Mutating a minibinder against a response regulatory domain

A phenylalanine on one of the target's helices lay amid the binding site, with a leucine nearby and glutamates around them. The target was a response regulatory domain-containing protein, and the binder was a 76-residue miniprotein that faced it with four β-strands. Every structure here was computed, and each effect reflects how a model rated the interface, with nothing measured.

Target: MYKQIYLVDDENLVNTINTIHFRQLGLEDKVRSFTNPELALDDLRFREDTSQRTLILLDVNMPEMTGFEFLEFMELEEFGTNNEVLLVTSSDSQEDMETARQFAQYVKGFITKPLRIDHLEAYLQQASIPSRLVG

Starting binder: MLSEEEKKRLVIEAAREYLRENGLDPDAPLEARKLRINRYAVRVDSEEIRYLLFSFEGDEPGDRPAVTGPWERRRR

Backbone model:
Amino acid sequence: MYKQIYLVDDENLVNTINTIHFRQLGLEDKVRSFTNPELALDDLRFREDTSQRTLILLDVNMPEMTGFEFLEFMELEEFGTNNEVLLVTSSDSQEDMETARQFAQYVKGFITKPLRIDHLEAYLQQASIPSRLVG
Amino acid sequence: MLSEEEKKRLVIEAAREYLRENGLDPDAPLEARKLRINRYAVRVDSEEIRYLLFSFEGDEPGDRPAVTGPWERRRR
């Protein structure tokens, strides 16, 4: 199960709504939220235990650093694959989905906004199952 | 067509110009890395910036990289 949850979205309301989702699932104590993706990257890099299984809900369309740039920085800094990303975006274009597949070591899901609590719960249930059966 | 080596040289030059234009040390050590066919990064050995990211529109000899989201260290 995830030990830490990062919400990364430049819109604070989105982070607030998603925090409420996690609270309804009993996971609010694991949540950290960021409207600045640079601060999220720094926190992920400098936390005391970088090996904990971590979920990152990552918005794609952020003005100063896109979600794909965030993923590129994770790649450049060789973040462990214990950091698992759920991309959440207002658009599910074929180009964005193709780009997301290039980060399959991190990206485990791609969801169109708004993120519904039933979709989040379904993802968390699948993430608790060994990946061997999926793949 | 621009080769990978030519694209690396161009992003290094663009990174120096970015550093100069933003009042940073343009002589900071730089290392270019290819991420994807038209996507490059420059690691910056400085206290202010960790990386600069660059995109090419294509690989024609006149194409030049555009800088995108930098990752700053602890700038404030």
């Amino acid at each position: 199960m995830y030990k830490q949850i990062y919400l990364v979205d430049d819109e604070n309301l989105v982070n607030t709504i998603n925090t409420i989702h996690f609270r309804q699932l009993g996971l609010e104590d694991k949540v950290r939220s960021f409207t600045n993706p640079e601060l999220a990257l720094d926190d992920l890099r400098f936390r005391e235990d970088t090996s904990q299984r971590t979920l990152i809900l990552l918005d794609v369309n952020m003005p100063e650093m896109t979600g794909f740039e965030f993923l590129e920085f994770m790649e450049l800094e060789e973040f462990g694959t214990n950091n698992e990303v759920l991309l959440v975006t207002s658009s599910d274009s074929q180009e964005d989905m193709e780009t997301a597949r290039q980060f399959a070591q991190y990206v485990k899901g791609f969801i169109t906004k708004p993120l519904r609590i039933d979709h989040l719960e379904a993802y968390l249930q699948q993430a608790s199952i060994p990946s061997r059966l999926v793949g | 067509m621009l080769s990978e080596e030519e694209k690396k040289r161009l992003v290094i030059e663009a990174a120096r110009e970015y550093l100069r234009e933003n009042g940073l040390d343009p002589d900071a050590p730089l290392e270019a890395r290819k991420l994807r066919i038209n996507r490059y990064a420059v690691r910056v050995d400085s206290e202010e910036i960790r990386y600069l990211l660059f995109s090419f529109e294509g690989d024609e000899p006149g194409d030049r990289p555009a800088v995108t989201g930098p990752w700053e260290r602890r700038r404030r």

The first mutant carried R36P, in strand 1 of the binder. The arginine had formed a salt bridge with target E75, hydrogen-bonded to Q102 and rested against F103. With this mutation, the binder was predicted to bind far less strongly. The model could not place it reliably on the target. Proline offers neither a charge nor a backbone NH, so it may have both removed contacts and disturbed the strand.

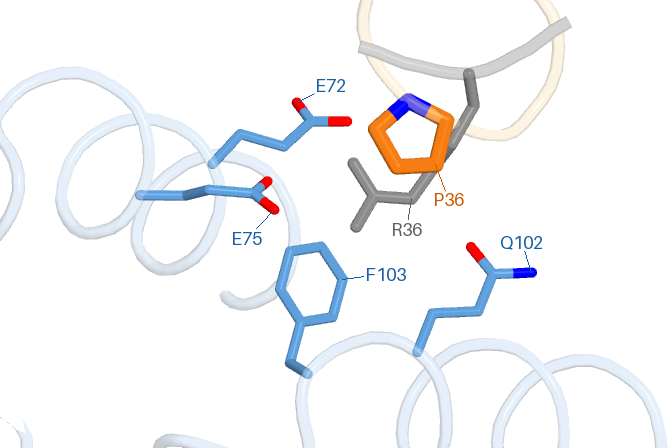
R36P laid onto the earlier design's pose near target E72, E75, Q102 and F103, with the old side chain gray, the new one orange and target residues blue. Each close-up shows one of several predicted models, with close polar atoms joined by dashes; only those that persist from model to model count as bonds in the text.

The next mutant combined R39H and T68K. In strand 2, R39 had formed salt bridges with target E69 and E72, while T68 in strand 4 had hydrogen-bonded to target E69. After these mutations, the binder showed a large loss in predicted affinity, and its position became uncertain. Histidine, short and mostly neutral, would be a poor bridge between glutamates, although the lysine may also have contributed.

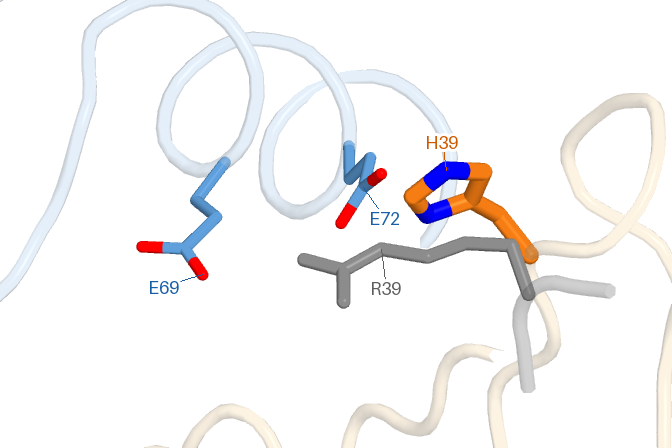
R39H with target E69 and E72.

R36M was paired with W71G. Binder R36 had reached target E75, Q102 and F103, and W71 in strand 4 had covered target E38, L41, F73 and E77. The pair was a large predicted setback, with no dependable binding mode. Methionine cannot form a salt bridge and glycine leaves nothing in place of the indole ring, so either could have been responsible.

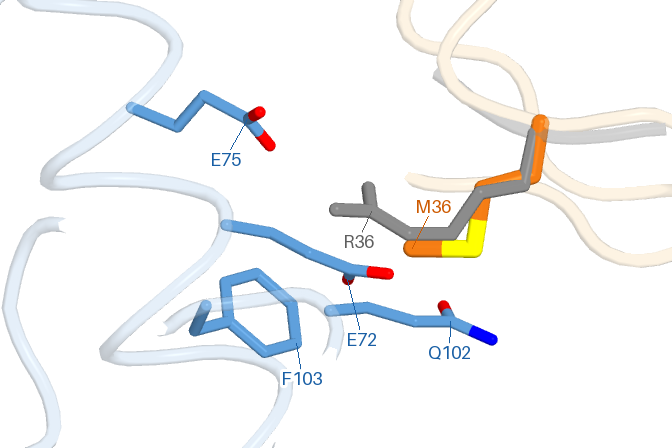
R36M laid onto the earlier design's pose, with target E72, E75, Q102 and F103.

Y51L and L53N together altered strand 3. The tyrosine had lain against target F73, L76 and E77, hydrogen-bonding to the last, and the leucine had touched target E69 and F73. Judged against the best design so far, still the starting one, they conferred greatly diminished binding in the model. No convincing complex emerged. A smaller side chain and a polar one probably covered the target's hydrophobic patch poorly.

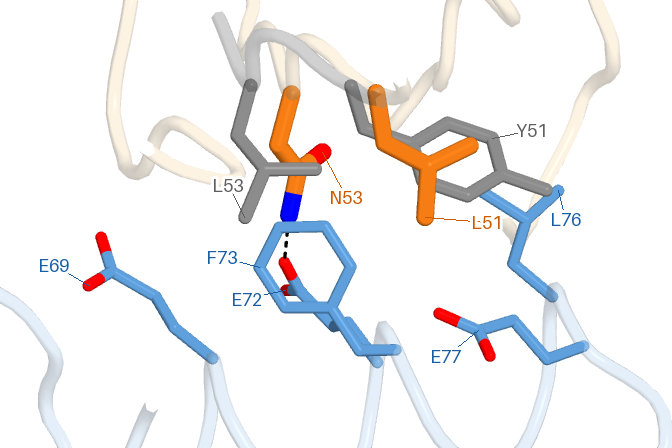
Y51L and L53N with target E69, E72, F73, L76 and E77.

R39Y replaced only the binder arginine that bridged target E69 and E72. When it was introduced, predicted binding declined sharply. The binder again lacked a well-defined position. Like the earlier histidine, tyrosine put a ring where a flexible cation had been, which suggested that these glutamates needed a positive partner.

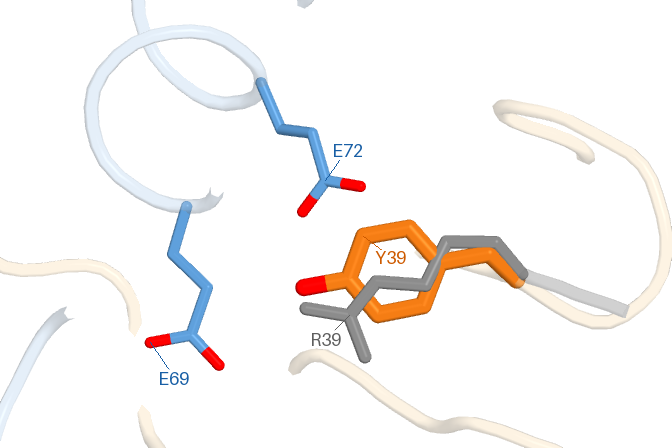
R39Y laid onto the earlier design's pose, with target E69 and E72.

A41R lengthened a strand 2 residue whose methyl group had touched target L76. It greatly weakened modelled binding and left the arrangement of the chains in doubt. Although the site was acidic overall, this position faced a leucine and probably had no room for a long, charged side chain.

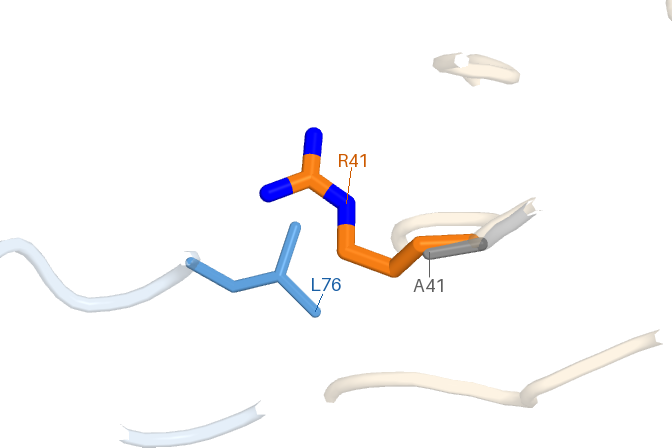
A41R laid onto the earlier design's pose, with target L76.

A41M gave the same binder position, beside target L76, a long hydrophobic side chain. This mutant was expected to bind far less strongly, and it too could not be docked with any certainty. Since methionine suits leucine chemically, size was the likelier difficulty shared with arginine.

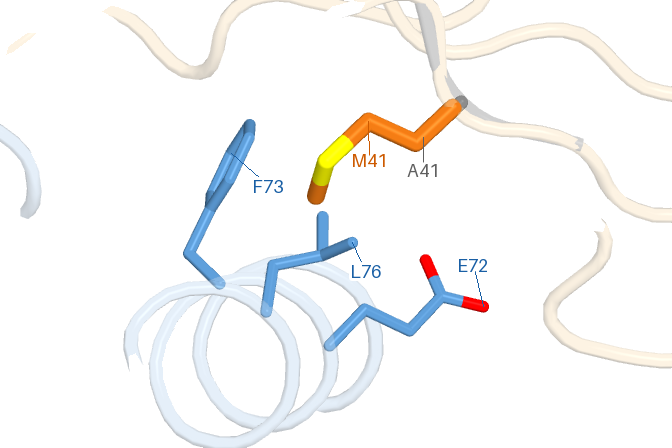
A41M laid onto the earlier design's pose, with target E72, F73 and L76.

T68S and G69T changed neighbours in strand 4. Binder T68 had hydrogen-bonded to target E69, whereas G69 had only grazed target E64, E69 and F73. After these mutations, the binder showed a gain in predicted affinity, and both were carried forward. S68 kept only a faint contact with target E69, but T69 hydrogen-bonded to that glutamate and to the backbone of target E64, and nestled against M65 and F73. Binder R33 also met target L76. Threonine favors strands and offers both a hydroxyl and a methyl, a plausible fit here, though neither mutation was tested alone.

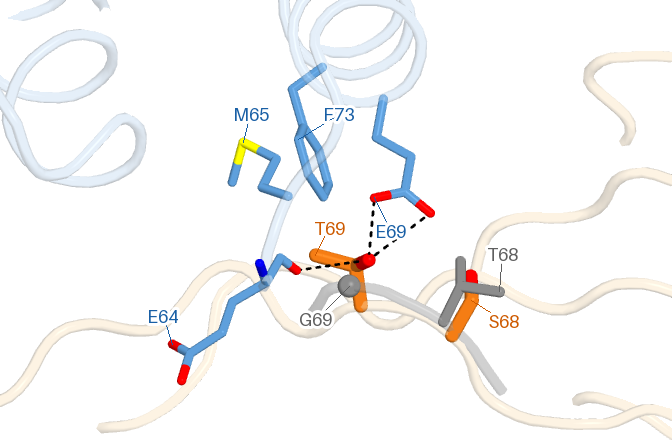
G69T and T68S with target E64, M65, E69 and F73.

P70K followed in the same strand, where the proline had brushed target E38 and F73. It was predicted to be a large improvement and joined the best design so far. The lysine itself made only glancing contact with target E38, M65 and F73, so its own contacts did not explain the gain. Elsewhere, binder R50 exchanged its proximity to the like-charged target R45 for contact with F46. Binder T69 shifted from target M65 toward E69, and R39 lay less snugly against target E72. Removing proline may have let the strand settle, and the added charge may have suited the acidic surface.

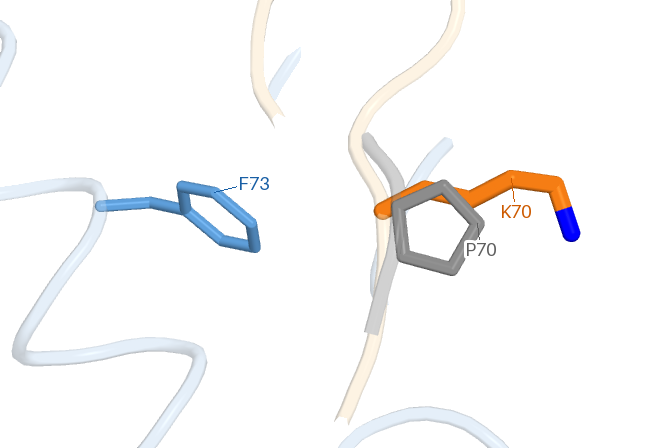
P70K with target F73.

R43Y and R74Y each replaced a binder arginine. R43 in strand 2 had paired with target E77, while R74, in a loop, had lain against target E38 and L39 and formed salt bridges with E38 and D42. Judged against the best design so far, the pair conferred much poorer predicted binding. No trustworthy complex was obtained. Lost charge pairing was a likely cause, but the two positions could not be separated.

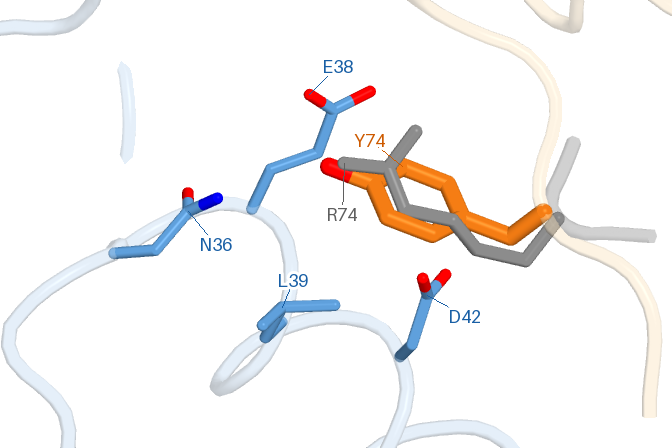
R74Y laid onto the earlier design's pose, with target N36, E38, L39 and D42.

A41V was combined with W71S. Binder A41 had touched target L76, and W71 by now spanned target E38, L41, R45, F73 and E77 and hydrogen-bonded to D42. When both were introduced, modelled binding fell steeply. Valine still met target L76. Serine hydrogen-bonded to target E38 and R45 and touched F73, but covered much less surface. Binder R33 lost target L76, Y51 lost its hydrogen bond to E77, and R50 left F46 for the vicinity of R45. The missing indole probably mattered, though valine may also have crowded its site.

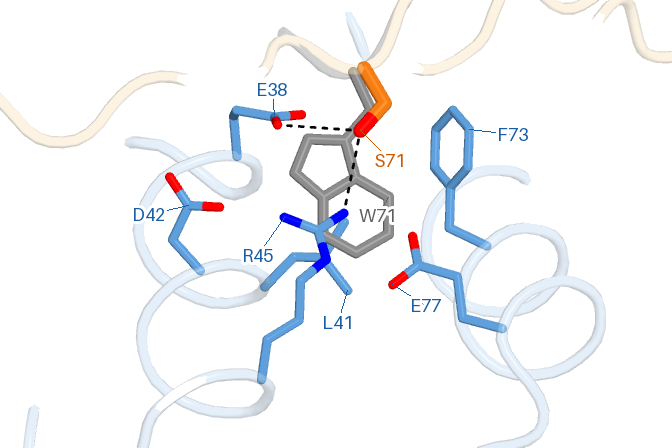
W71S with target E38, L41, D42, R45, F73 and E77.

L53V shortened the strand 3 residue that lay against target E69 and F73. It greatly weakened predicted binding. Valine retained target F73 but no longer reached E69, and binder R74 lost its salt bridge to target D42. Hydrophobicity alone was apparently insufficient, and the position seemed to need leucine's length and shape.

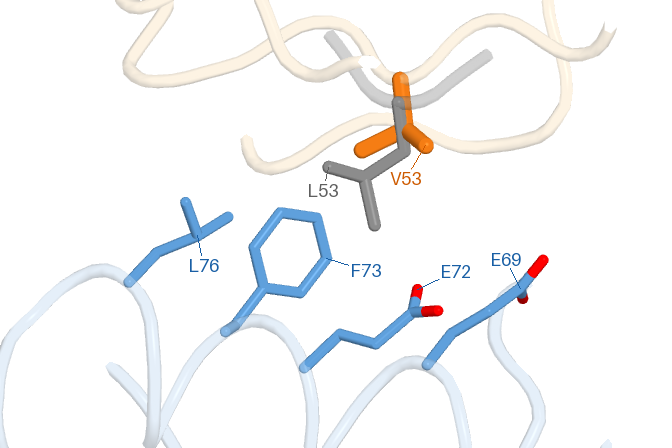
L53V with target E69, E72, F73 and L76.

A41G and R50F came together. The alanine had touched target L76, and the arginine, in strand 3, had leaned on target F46. With these mutations, the binder was expected to bind less strongly. Glycine scarcely reached the leucine, and F50 found no lasting partner. Binder L53 and W71 gained contacts with target E72 and F79, respectively, and binder E72 escaped the like charge of target E38, but binder R73 approached target R45. The loss of close contact at either mutated position may have outweighed those gains.

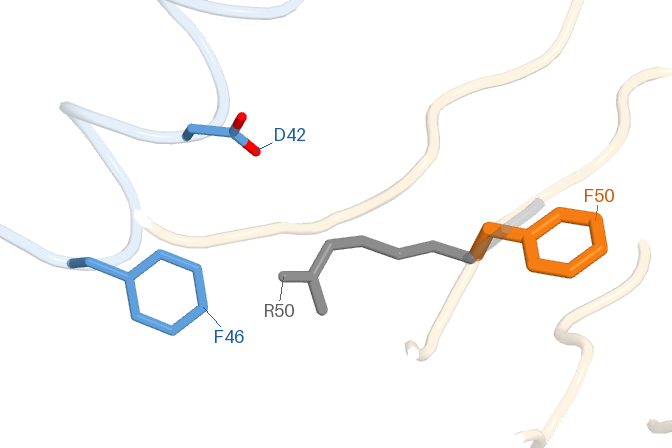
R50F with target D42 and F46.

R33A and R39K were tested as a pair. In strand 1, R33 had rested on target L76, while R39 had bridged target E69 and E72. The mutant showed a loss in computed affinity. Alanine made no persistent contact, whereas lysine preserved both salt bridges and lay against target E72. The cost might have come from uncovering target L76, or from lysine being an imperfect substitute for arginine.

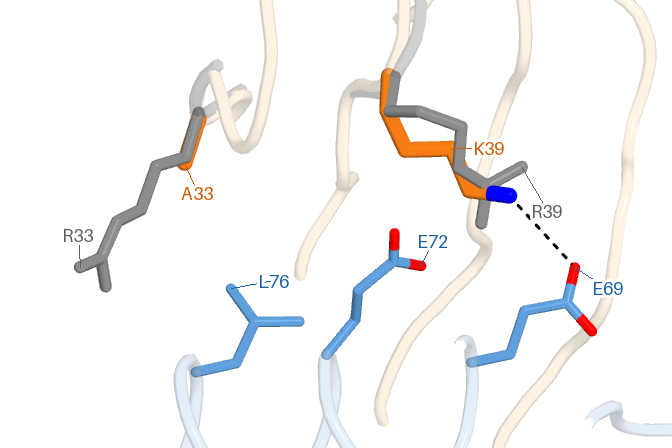
R39K and R33A with target E69, E72 and L76.

L35Y enlarged a strand 1 residue seated against target E72 and L76. In the model it was a large setback. Tyrosine kept both contacts and added a hydrogen bond to target E72, while binder K70 paired with target E38 and W71 pressed against D42. However, binder R39 and L53 both lost their interactions with target E69, and W71 lost E38. The larger ring probably shifted the sheet, so that new bonds came at the expense of established ones.

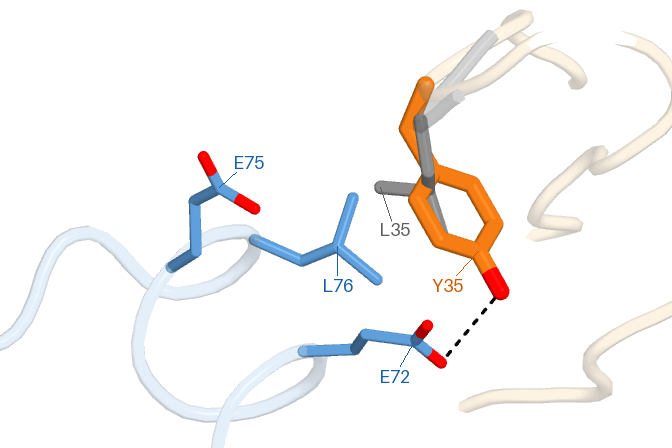
L35Y with target E72, E75 and L76.

R50Y changed the binder arginine beside target F46, this time alone. Judged against the best design so far, it conferred diminished predicted binding. Tyrosine touched target R45 as well as F46, although binder R33 lost target L76. The contacts gave no clear explanation. Both aromatic replacements at position 50 removed a positive charge, which may have been useful near this acidic surface.

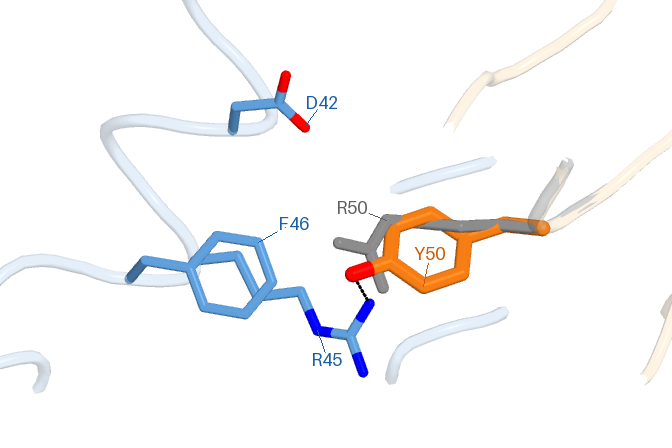
R50Y with target D42, R45 and F46.

L53N was then paired with E72Q in strand 4. Binder L53 had touched target E69 and F73, and binder E72 had made a backbone hydrogen bond to target E38 despite their like charges. When these were introduced, predicted binding declined sharply. Asparagine hydrogen-bonded to target E72 but gave up the leucine's packing, and glutamine held no consistent contact. Binder S68 lost a hydrogen bond it had by then formed with target E69, and R50 neared target R45. As with the other mutants at position 53, poorer packing was a plausible cause, and any benefit from neutralizing the glutamate was hidden.

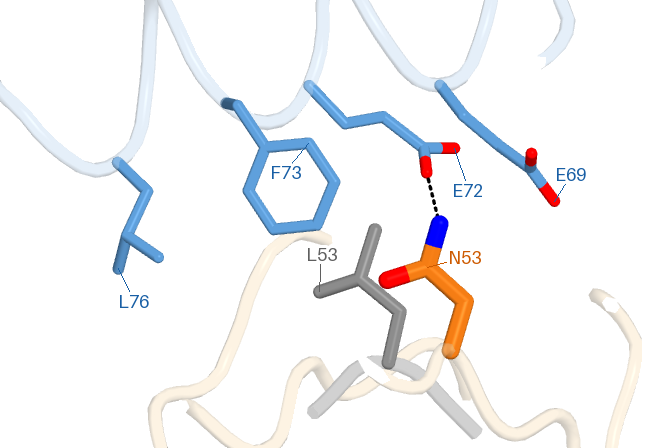
L53N with target E69, E72, F73 and L76.

R74K altered the binder loop residue that touched target L39 and formed salt bridges with E38 and D42. It left predicted binding essentially unchanged and was not carried forward. Lysine merely rested against target D42, so those particular salt bridges appeared dispensable, perhaps because the positive charge remained.

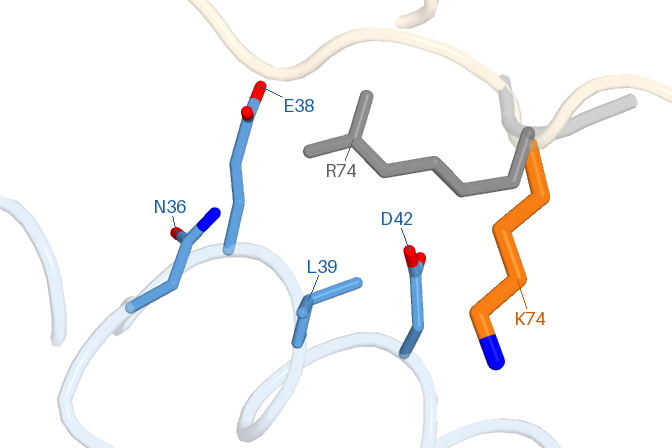
R74K with target N36, E38, L39 and D42.

The best design overall carried T68S, G69T and P70K, all in strand 4. It had a confidently modelled interface and was predicted to bind far better than the starting design.

Final binder: MLSEEEKKRLVIEAAREYLRENGLDPDAPLEARKLRINRYAVRVDSEEIRYLLFSFEGDEPGDRPAVSTKWERRRR

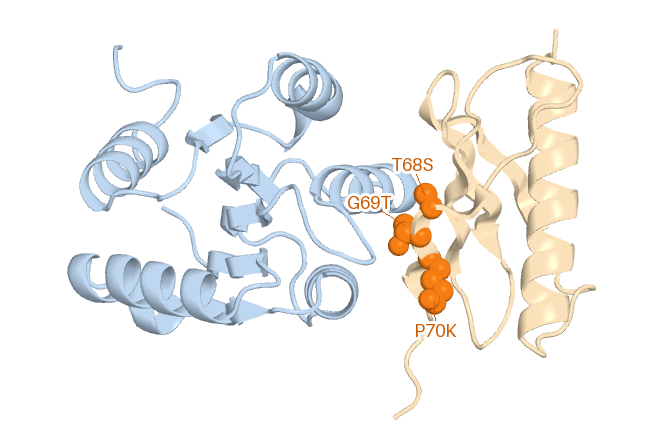
The final complex, with the target pale blue, the binder pale orange and side chains that differ from the start shown as orange spheres.

For this target, the predictions favored a closely fitted hydrophobic centre over F73 and L76. The binder supplied it with leucines at 35 and 53, a small alanine at 41, and aromatic residues at 51 and 71, although those two were changed only alongside other mutations. Around the centre, the favored design placed binder R36 by target E75, R39 by target E69 and E72, and R43 by target E77. It also kept arginines at 33 and 50, while position 74 accepted arginine or lysine. In strand 4, the predictions favored serine and threonine together at 68 and 69, and lysine over proline at 70. They argued against proline at 36, long side chains at 41, tyrosine at 35, shorter or polar residues at 53, and rings in place of the interface arginines.